# How an antibody reads an SMI1/KNR4 family protein, one replacement at a time

The target is an SMI1/KNR4 family protein from Bacillales, and the sequence shown may be one domain of it.

Target: MRGKKFPRELKQFYNEIGYGFVCKSIESRFNRIMGPGSVLDFINGEDIYLDDIRLDHYTDENELVFYEVSELSCLVMNLDEEDTDGCCPIYYEGDLIANSLEDFLRKMNRNPNYYLKK

Starting antibody, heavy (VH) and light (VL) chains: VH: EVQLVESGGGLVQPGGSLRLSCAASGYDFDYYAMNWVRQAPGKGLEWVGMITPYDGITRYNQKFKDRFTISVDKSKNTLYLQMNSLRAEDTAVYYCARFASSKGYNGLGYWGQGTLVTVSS VL: DIQMTQSPSSLSASVGDRVTITCRASKTIKRYLAWYQQKPGKAPKLLIYSASNLQSGVPSRFSGSGSGTDFTLTISSLQPEDFATYYCQQFSIYTSTFGQGTKVEIK

Here is the predicted structure of the unmutated complex.
């Protein structure tokens, strides 16, 4: 929305792999890579995100929300930092947690909780 | 059936500390935000704060931020409120409460019975 | 922080009356508002969420309206069991605030 574009790596991921839940939790509504329609619905505050309170937190035009973590948080890609390979760094609540989507997925495969703070 | 049971209330001297517990059952504890709400005798409701157990993010009424800490023990499905530097005005019934759904902010649909904290010299 | 001003602070009404309670937010809160009923000695009970959505099990005589800064809870025909204190609550991603409460007394 409003000039946001999918980074090239994310587009390739959608085309070649897909999207959905990363963790195997029964009835989990979190830990999911949002599909392109959901990403756009979040940007526009539409459909399942119409009254989503996280819309008031994730307002930076330079960040793309692509992953739902919890009722209060999402992961974002920093669109200003897209490299020449089409990779954006990924942040969790201001902390850099991965240098690309591929890096994120490899880390999640090793430890699905690696970026969570206790 | 969702159940929330507070405990740990009692009489405490000003300046003292107390930890309240809220035992939760009947749902997947990790996936629902939990809230503390208090009510002084004869007074209205006051939101203390909340936590999302899955990722440990907390939010506080700024009035309490320096003295109160909200935490969880996910292995015990238990919410805590640590209260320090207690004052007479902290005398209240303390409730734990859960949002009605996991897509949050749809109101506090489940409440415990409350536990009384009395701060008296 | 967002302040919630609830009015009136108390009212007296007869069975069958239409009762209206209002909340005003100091800033827009869109539709992030809930209404509660509390009887003496009991925990609050959720009536309305997202400004106008009736919680399951709540009688249809209760309704909510409004968006932005001005919100209303209406009881279309007051019943004896509606004698209680009513609270609004706003939600934001950072904090939450209750109104001061409205005590509804039966004449």
């Amino acid at each position: 929305m409003r000039g946001k574009k999918f980074p090239r790596e994310l587009k390739q991921f959608y085309n070649e792999i897909g999207y959905g839940f990363v963790c195997k939790s029964i009835e989990s509504r979190f830990n999911r890579i949002m599909g392109p329609g959901s990403v756009l619905d979040f940007i526009n505050g539409e459909d399942i995100y119409l009254d989503d309170i996280r819309l008031d937190h994730y307002t930076d035009e330079n960040e793309l929300v692509f992953y739902e973590v919890s009722e209060l948080s999402c992961l974002v890609m920093n669109l200003d930092e897209e490299d020449t390979d089409g990779c954006c760094p990924i942040y969790y609540e201001g902390d850099l947690i991965a240098n690309s989507l591929e890096d994120f997925l490899r880390k999640m495969n090793r430890n699905p909780n690696y970026y969570l703070k206790k | 059936e969702v159940q929330l049971v507070e405990s740990g209330g009692g009489l405490v001297q000003p300046g003292g500390s107390l930890r309240l517990s809220c035992a939760a059952s009947g749902y997947d504890f990790d996936y629902y935000a939990m809230n503390w709400v208090r009510q002084a005798p004869g007074k209205g409701l006051e939101w203390v704060g909340m936590i999302t157990p899955y990722d440990g993010i907390t939010r506080y009424n700024q009035k309490f931020k320096d003295r109160f800490t909200i935490s969880v023990d996910k292995s015990k499905n238990t919410l805590y409120l640590q209260m320090n530097s207690l004052r007479a005005e902290d005398t209240a019934v303390y409730y734990c409460a859960r949002f009605a759904s996991s897509k949050g902010y749809n109101g506090l649909g489940y409440w415990g019975q409350g536990t009384l904290v009395t701060v008296s010299s | 922080d967002i302040q919630m001003t609830q009015s009136p602070s108390s009212l007296s009404a007869s069975v069958g009356d239409r009762v209206t309670i209002t909340c005003r937010a100091s800033k827009t809160i869109k539709r992030y508002l809930a209404w509660y009923q509390q009887k003496p000695g009991k925990a609050p009970k959720l009536l309305i969420y997202s400004a106008s959505n009736l919680q399951s099990g709540v009688p249809s005589r209760f309704s909510g309206s409004g968006s932005g800064t001005d919100f209303t809870l209406t009881i279309s025909s007051l019943q004896p069991e509606d004698f209680a204190t009513y609270y609004c609550q706003q939600f934001s991603i950072y904090t939450s605030t209750f109104g001061q409460g409205t005590k509804v007394e039966i004449k």

Every structure and every binding outcome below is computed: plausible estimates from a structure prediction model, with nothing measured. Residues are numbered sequentially along each chain, and "heavy" and "light" always mean the antibody.

## The second heavy loop and the target's strands

What happens when heavy D55, in CDR-H2, becomes the longer acid glutamate, D55→E? Predicted binding is far stronger, and this mutant becomes the parent. Aspartate already hydrogen-bonds to the target's S70, S73 and Y92 and rests against V69. Glutamate keeps all of that and adds contact with the ring of Y92. The extra length, with the charge unchanged, probably helps, though small contact changes elsewhere may contribute.

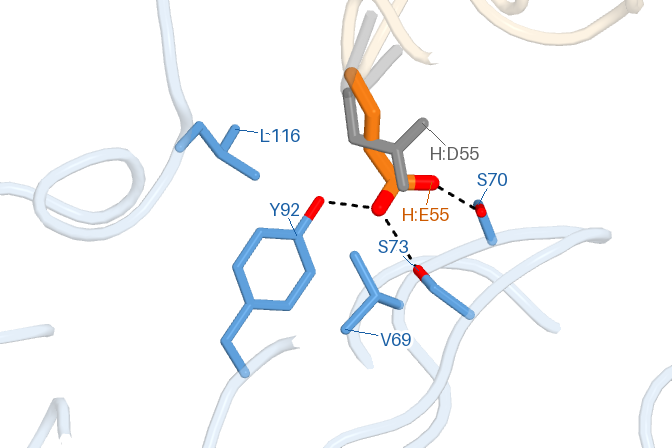
Heavy D55→E beside the target's V69, S70, S73, Y92 and L116, with the old side chain gray, the new one orange and the target's residues blue. These views use one predicted model apiece and draw its polar contacts as dashes; the description keeps to bonds found in a majority of the models.

## The third heavy loop and the target's R29

Can four replacements work together: heavy Y27→R/S102→G/K103→Y, in CDR-H1 and CDR-H3, and light F91→I, in CDR-L3? This mutant ranks higher and is the new parent. Heavy K103 sat near the target's R29, positive against positive. Y103 hydrogen-bonds to R29's backbone and to R32, and also meets I48 and Y49. G102 gives up a hydrogen bond to E27, but its backbone now bonds to R29. R27 reaches nothing on the target, and light I91, like F91, only grazes I53. Losing the charge clash is a likely benefit, but the antibody also shifts its pose, and no single replacement can be given the credit.

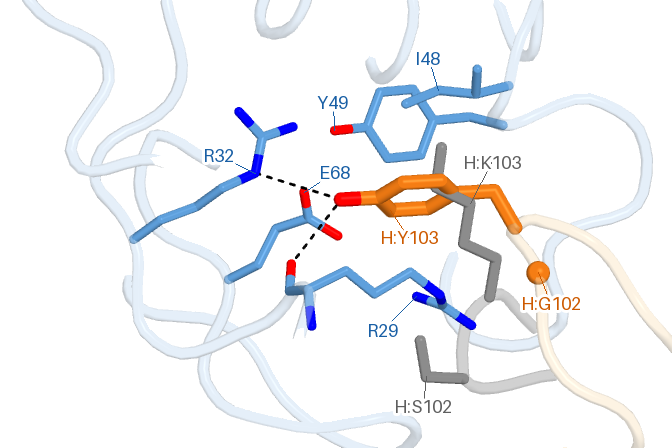
Heavy K103→Y and S102→G near the target's R29, R32, I48, Y49 and E68, with the old antibody laid onto the new pose.

Does a small polar side chain help next door, at heavy G104→S in CDR-H3? Predicted binding is essentially unchanged, so the parent stays. The glycine only brushes I48, L50 and D51, whereas the serine hydrogen-bonds to the backbone of I48 and sits against D51. Heavy Y32 loses its contact with E71 in the same model, which may offset the gain.

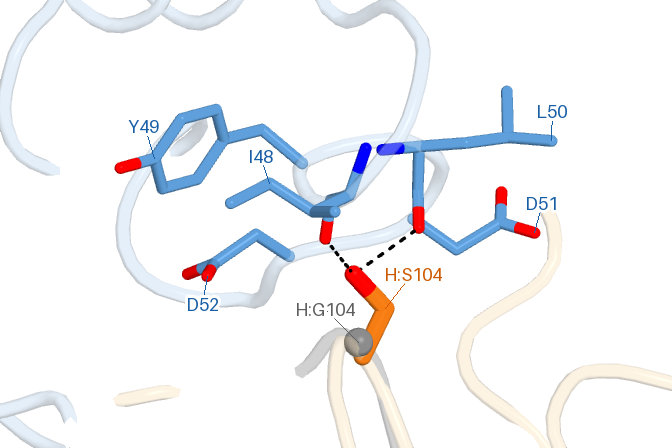
Heavy G104→S near the target's I48, Y49, L50, D51 and D52.

## Heavy Y54 and Y103, two large aromatics

How much does the ring of heavy Y54, in CDR-H2, matter if it is trimmed by Y54→N? The mutant ranks level with the parent, which is kept. The tyrosine lies against the target's V69 and L116 and hydrogen-bonds to N113; the asparagine merely skims N113 and L116. So much lost contact at so little predicted cost suggests the ring adds little here.

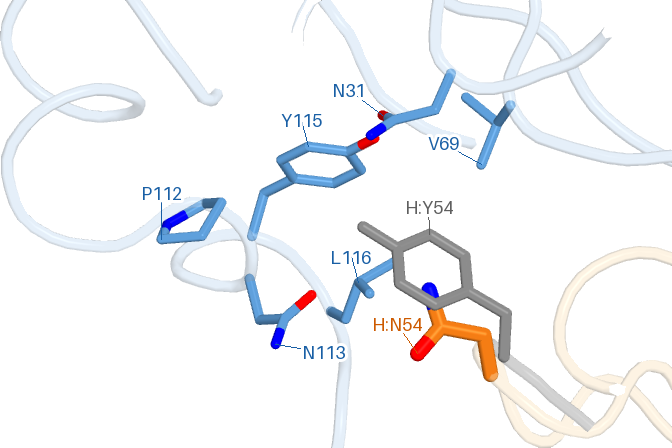
Heavy Y54→N near the target's N31, V69, P112, N113, Y115 and L116.

What if both aromatics go at once, in heavy R27→Y/Y54→L/T58→I/Y103→P, across all three heavy CDRs? Predicted binding barely moves, and the parent remains. L54 still covers L116 but loses V69 and the bond to N113. P103 gives up its hydrogen bonds to R29 and R32 and only grazes the loop around I48. Positions 27 and 58 touch nothing on the target before or after. Even E55 loses its hold on Y92, so the contacts don't explain why the ranking survives.

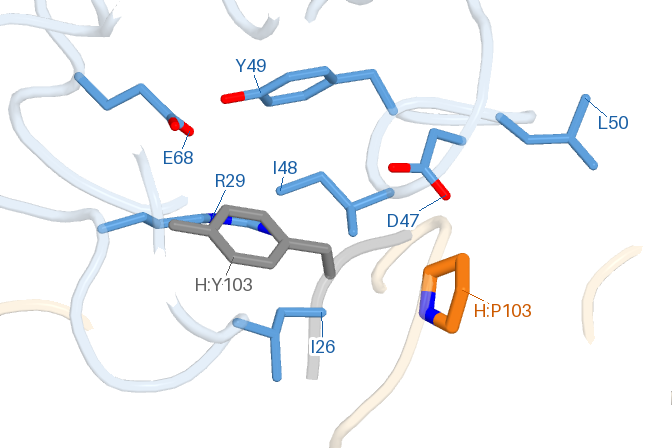
Heavy Y103→P near the target's I26, R29, D47, I48, Y49, L50 and E68.

Can the side chain at heavy 54 be removed altogether, by Y54→G? Again there is no real change in predicted binding, and the parent holds its place. Glycine leaves only a passing touch on L116. Heavy Y31 also loses N31, and E55 loses its contact with Y92's ring while keeping its hydrogen bonds. Those remaining bonds may be enough to hold this edge.

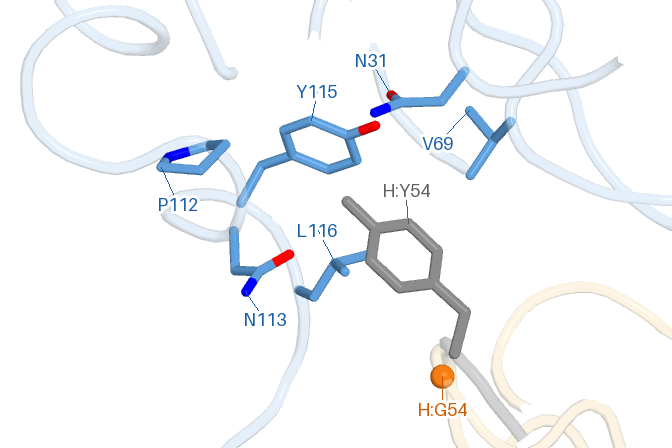
Heavy Y54→G near the target's N31, V69, P112, N113, Y115 and L116.

And heavy Y103, in CDR-H3, replaced on its own by a greasy side chain, Y103→L? The mutant ranks about even with the parent, which carries on. The tyrosine's hydrogen bonds to R29 and R32 disappear, along with its contacts on I48 and Y49, and the leucine reaches nothing in their place. The tyrosine's many contacts therefore seem to be worth little in the prediction.

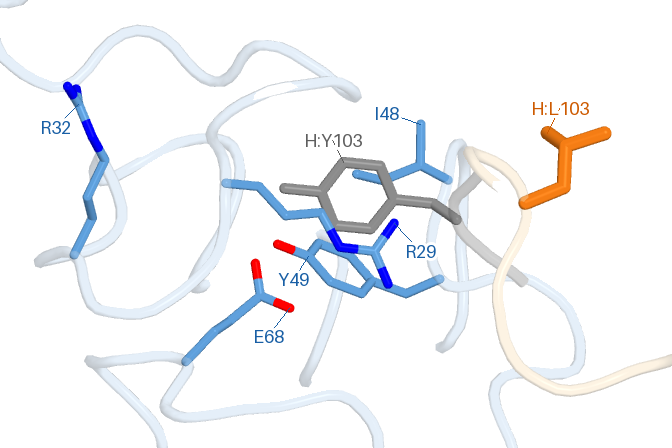
Heavy Y103→L near the target's R29, R32, I48, Y49 and E68.

## Where both chains meet the target's helix

What does a broader change do, with heavy E55→T/Y103→D/G104→F and light I93→W, in CDR-H2, CDR-H3 and CDR-L3? Predicted binding is far weaker, and the parent is retained. The model no longer settles on a believable placement for the antibody, so the new contacts can't be read. In the parent, E55 bonds to S70, S73 and Y92, while light I93 nestles among I53, R54, H57 and L72. Threonine can't supply glutamate's charge, and the bulky F104 and W93 may not fit, but the four effects can't be separated.

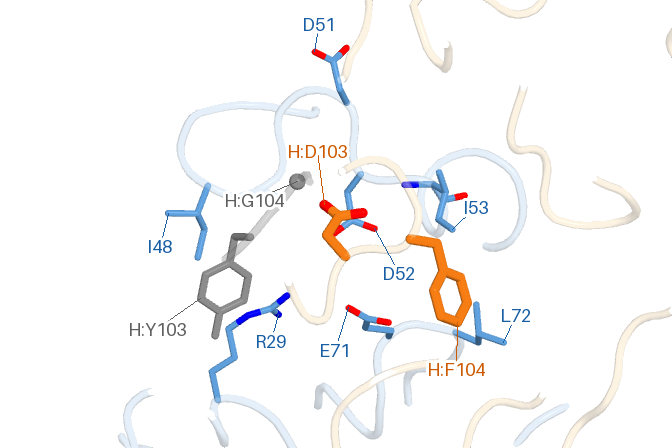
Heavy Y103→D and G104→F near the target's R29, I48, D51, D52, I53, E71 and L72, with the mutant laid onto the earlier pose.

Is a greasy side chain needed at heavy 57, in CDR-H2, or will I57→T do? The prediction hardly distinguishes the two, and the parent stays. Isoleucine only skims L72, S73 and Y92, and threonine only Y92. A residue so lightly engaged plausibly has little to lose.

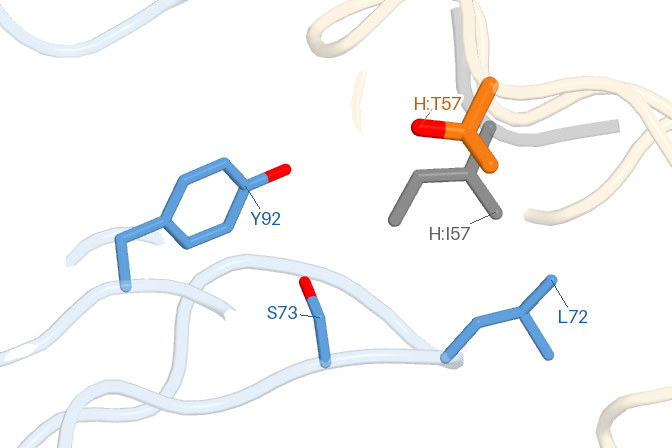
Heavy I57→T near the target's L72, S73 and Y92.

What if heavy Y54→G is joined by three light replacements in CDR-L3, I91→Y/S92→D/Y94→T? This mutant ranks lower, leaving the parent in place. Y91 gains a firmer contact with I53, but T94 loses Y94's hydrogen bond and ring contact with H57, and D92 still only brushes I53. Since Y54→G alone was neutral, the cost probably lies in the light replacements or in how they combine.

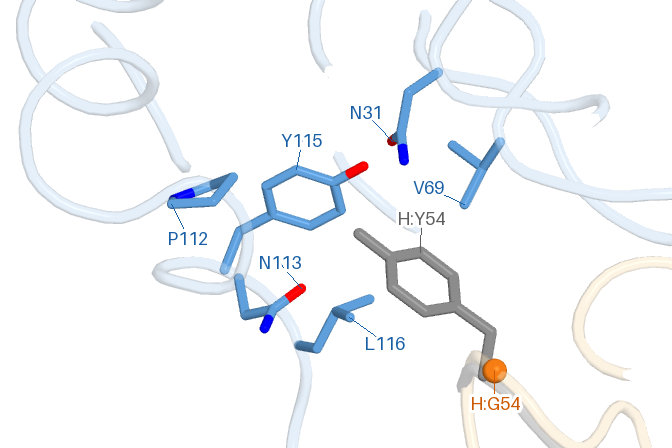
Heavy Y54→G near the target's N31, V69, P112, N113, Y115 and L116.

## Heavy loops one and two around L72 and E71

Does swapping a hydroxyl for a methyl matter at heavy T52→V, in CDR-H2? Predicted binding is stronger, and the mutant becomes the parent. Threonine touches both S70 and L72; valine gives up S70 and stays on L72. A nonpolar side chain probably suits leucine better. The gain comes even though heavy Y103 loses its bond to R29's backbone.

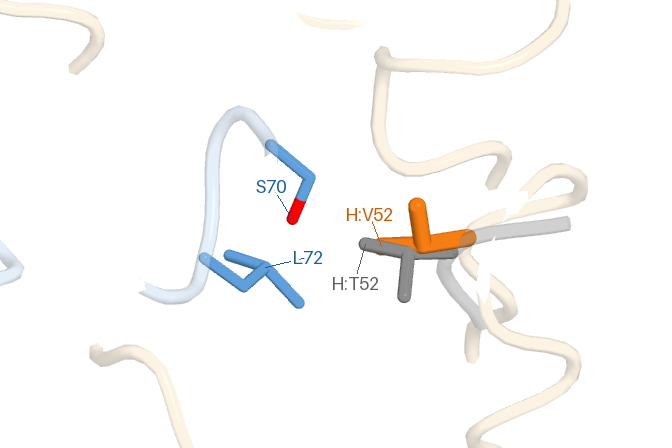
Heavy T52→V near the target's S70 and L72.

How does the interface take heavy D28→N/Y32→F/F99→E/G104→E, in CDR-H1 and CDR-H3? Predicted binding is far weaker, and the parent is kept. F99 had rested on I53 and E71; E99 puts a negative charge close to the negative E71, a likely source of trouble. Y32 had touched F30 and E71, while F32 moves to E27. N28 now meets I26, and E104 reaches nothing. The whole pose shifts, so the blame can't be pinned on one replacement.

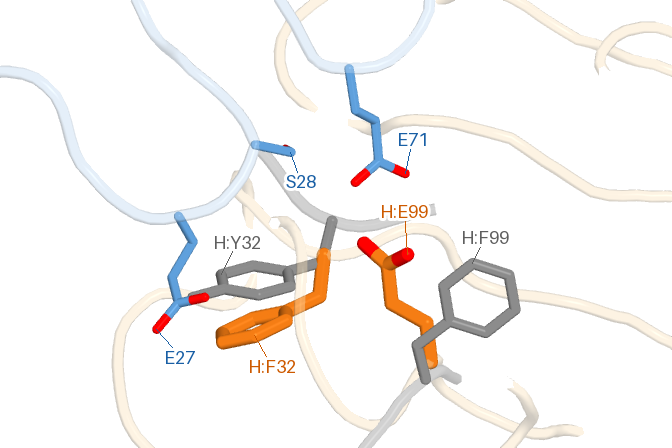
Heavy Y32→F and F99→E near the target's E27, S28 and E71, with the old antibody laid onto the new pose.

Can a residue that never meets the target matter, as in heavy M34→I, in CDR-H1? This mutant ranks higher and is the new parent. Neither side chain touches the target, so any effect is presumably indirect. Elsewhere, heavy Y103 gains a hydrogen bond to E68 and D28 meets F30, while Y32 loses E71 and Y54 loses a bond to P112's backbone. These mixed changes don't clearly explain the gain.

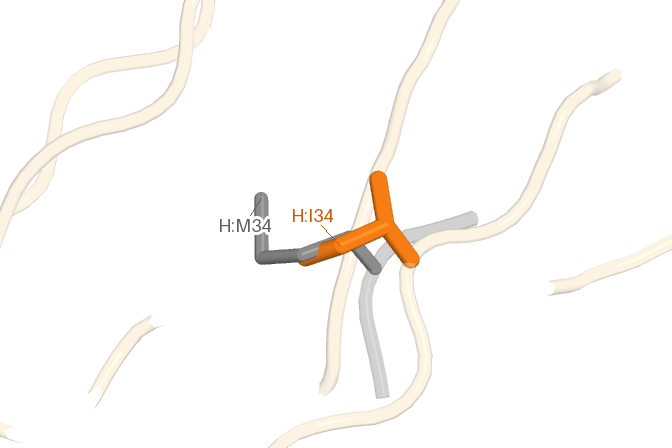
Heavy M34→I, with no target residue close enough to be drawn.

Is the longer acid at heavy 55 still needed in this parent, or does E55→D serve as well? Predicted binding is much the same, and the parent stays. Aspartate keeps the hydrogen bonds to S70, S73 and Y92 and loses the contacts with V69 and Y92's ring. The shared negative charge may be what counts most here, and the earlier advantage of glutamate seems to depend on the surrounding sequence.

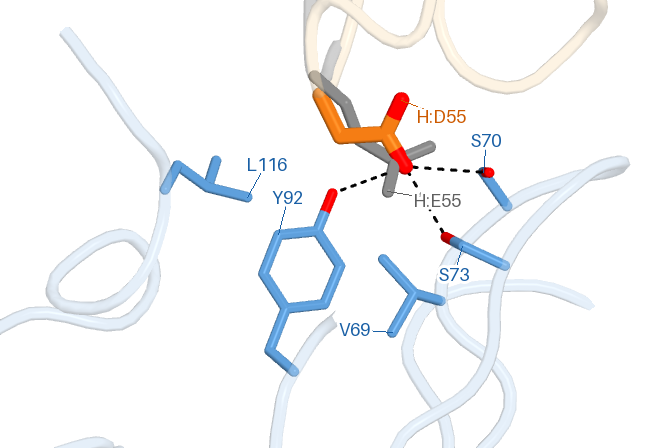
Heavy E55→D near the target's V69, S70, S73, Y92 and L116.

## The light chain's third loop and its neighbors

What does a lone acid do at light S92→D, in CDR-L3? The mutant ranks lower, so the parent is unchanged. Both side chains only graze I53. A charge beside this greasy residue, with no partner of its own, is a plausible penalty.

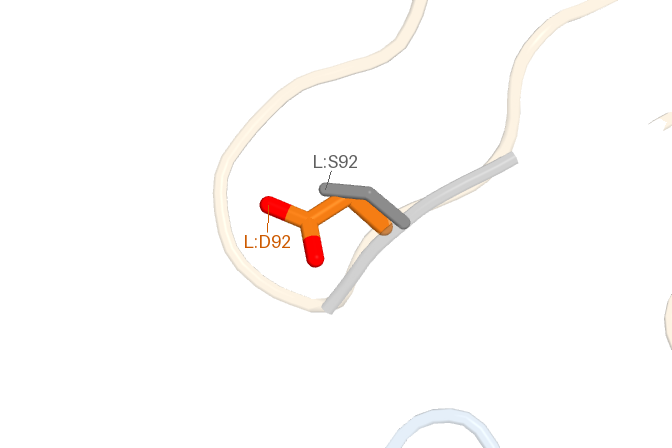
Light S92→D, with no target residue close enough to be drawn.

Does light 91, also in CDR-L3, prefer its earlier aromatic, I91→F? There is no meaningful difference in the prediction, and the parent remains. Either side chain makes only slight contact with I53, which fits a position that is not choosy between these two.

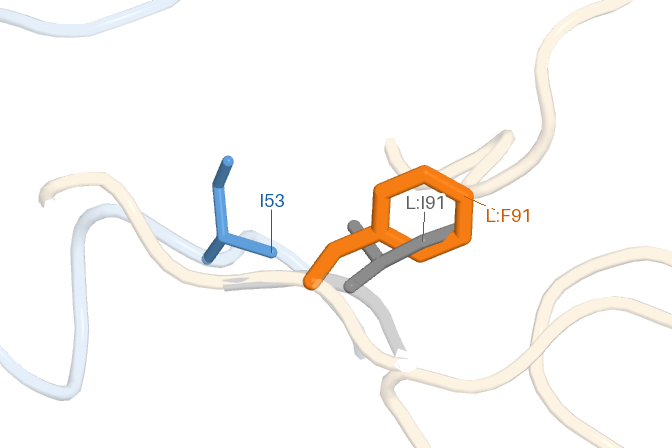
Light I91→F near the target's I53.

And what of heavy R27→Y/Y103→K/N106→E with light I93→L, across CDR-H1, CDR-H3 and CDR-L3? Predicted binding is far weaker, and the parent stands. In this parent R27 forms a salt bridge with the target's E27, which tyrosine can't replace. K103 loses the hydrogen bond to E68 and keeps only I48. E106 loses N106's bond to the backbone of D51, and L93 keeps I53, H57 and L72 but drops R54. Losing a charge pair is a likely part of the cost, though the shares can't be divided.

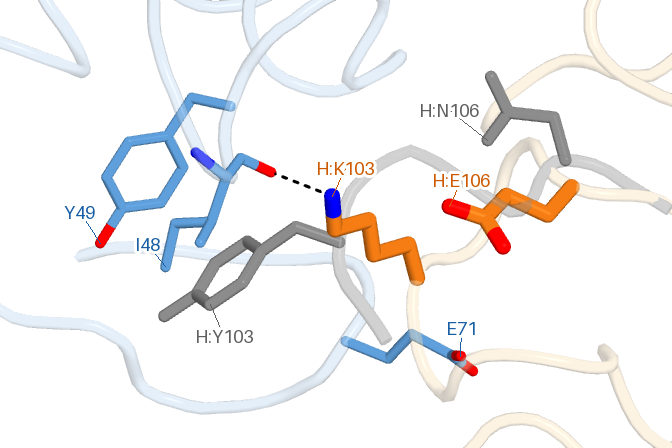
Heavy Y103→K and N106→E near the target's I48, Y49 and E71, with the old antibody laid onto the new pose.

## What this target wants from a binder

The best design is therefore the M34→I mutant, with D55→E, Y27→R, S102→G, K103→Y, T52→V and light F91→I also on board. Its predicted binding is far stronger than the starting antibody's.

Final antibody, heavy and light chains: VH: EVQLVESGGGLVQPGGSLRLSCAASGRDFDYYAINWVRQAPGKGLEWVGMIVPYEGITRYNQKFKDRFTISVDKSKNTLYLQMNSLRAEDTAVYYCARFASGYGYNGLGYWGQGTLVTVSS VL: DIQMTQSPSSLSASVGDRVTITCRASKTIKRYLAWYQQKPGKAPKLLIYSASNLQSGVPSRFSGSGSGTDFTLTISSLQPEDFATYYCQQISIYTSTFGQGTKVEIK

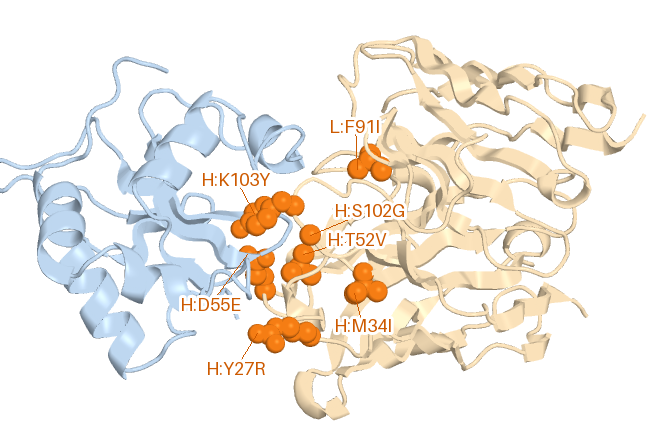
The whole final complex, with the target pale blue, the antibody pale orange and the side chains that differ from the start as orange spheres.

The predictions favor an acid at heavy 55, facing S70, S73 and Y92. Glutamate was far ahead of aspartate at first but level with it later, so the charge looks safer to insist on than the length. Heavy 52, over L72, favors a small nonpolar side chain, and heavy 34 favors isoleucine although it meets nothing on the target.

Charge deserves care. The target's E27, D51 and D56 are met by heavy R27, light R31 and light K30; the two light residues were never varied, and R27 was replaced only in company. An acid at light 92 is predicted to hurt. Acids at heavy 99, near E71, and at heavy 106, near D51, appeared only in groups that fared badly, so they are best treated as suspects.

Light I93 sits in a greasy pocket with I53 and L72, and both groups that changed it ranked far lower, which is a reason to leave it alone but not proof. Heavy 54 and 57 look forgiving, as does light 91 between isoleucine and phenylalanine. Heavy 103 accepts leucine, yet lysine and aspartate there appeared only in groups that did badly.

The broader lesson is that a long list of contacts is a poor guide to predicted value: Y54 and Y103 touch a great deal and can be cut back at little cost, while M34 touches nothing and its replacement still helps.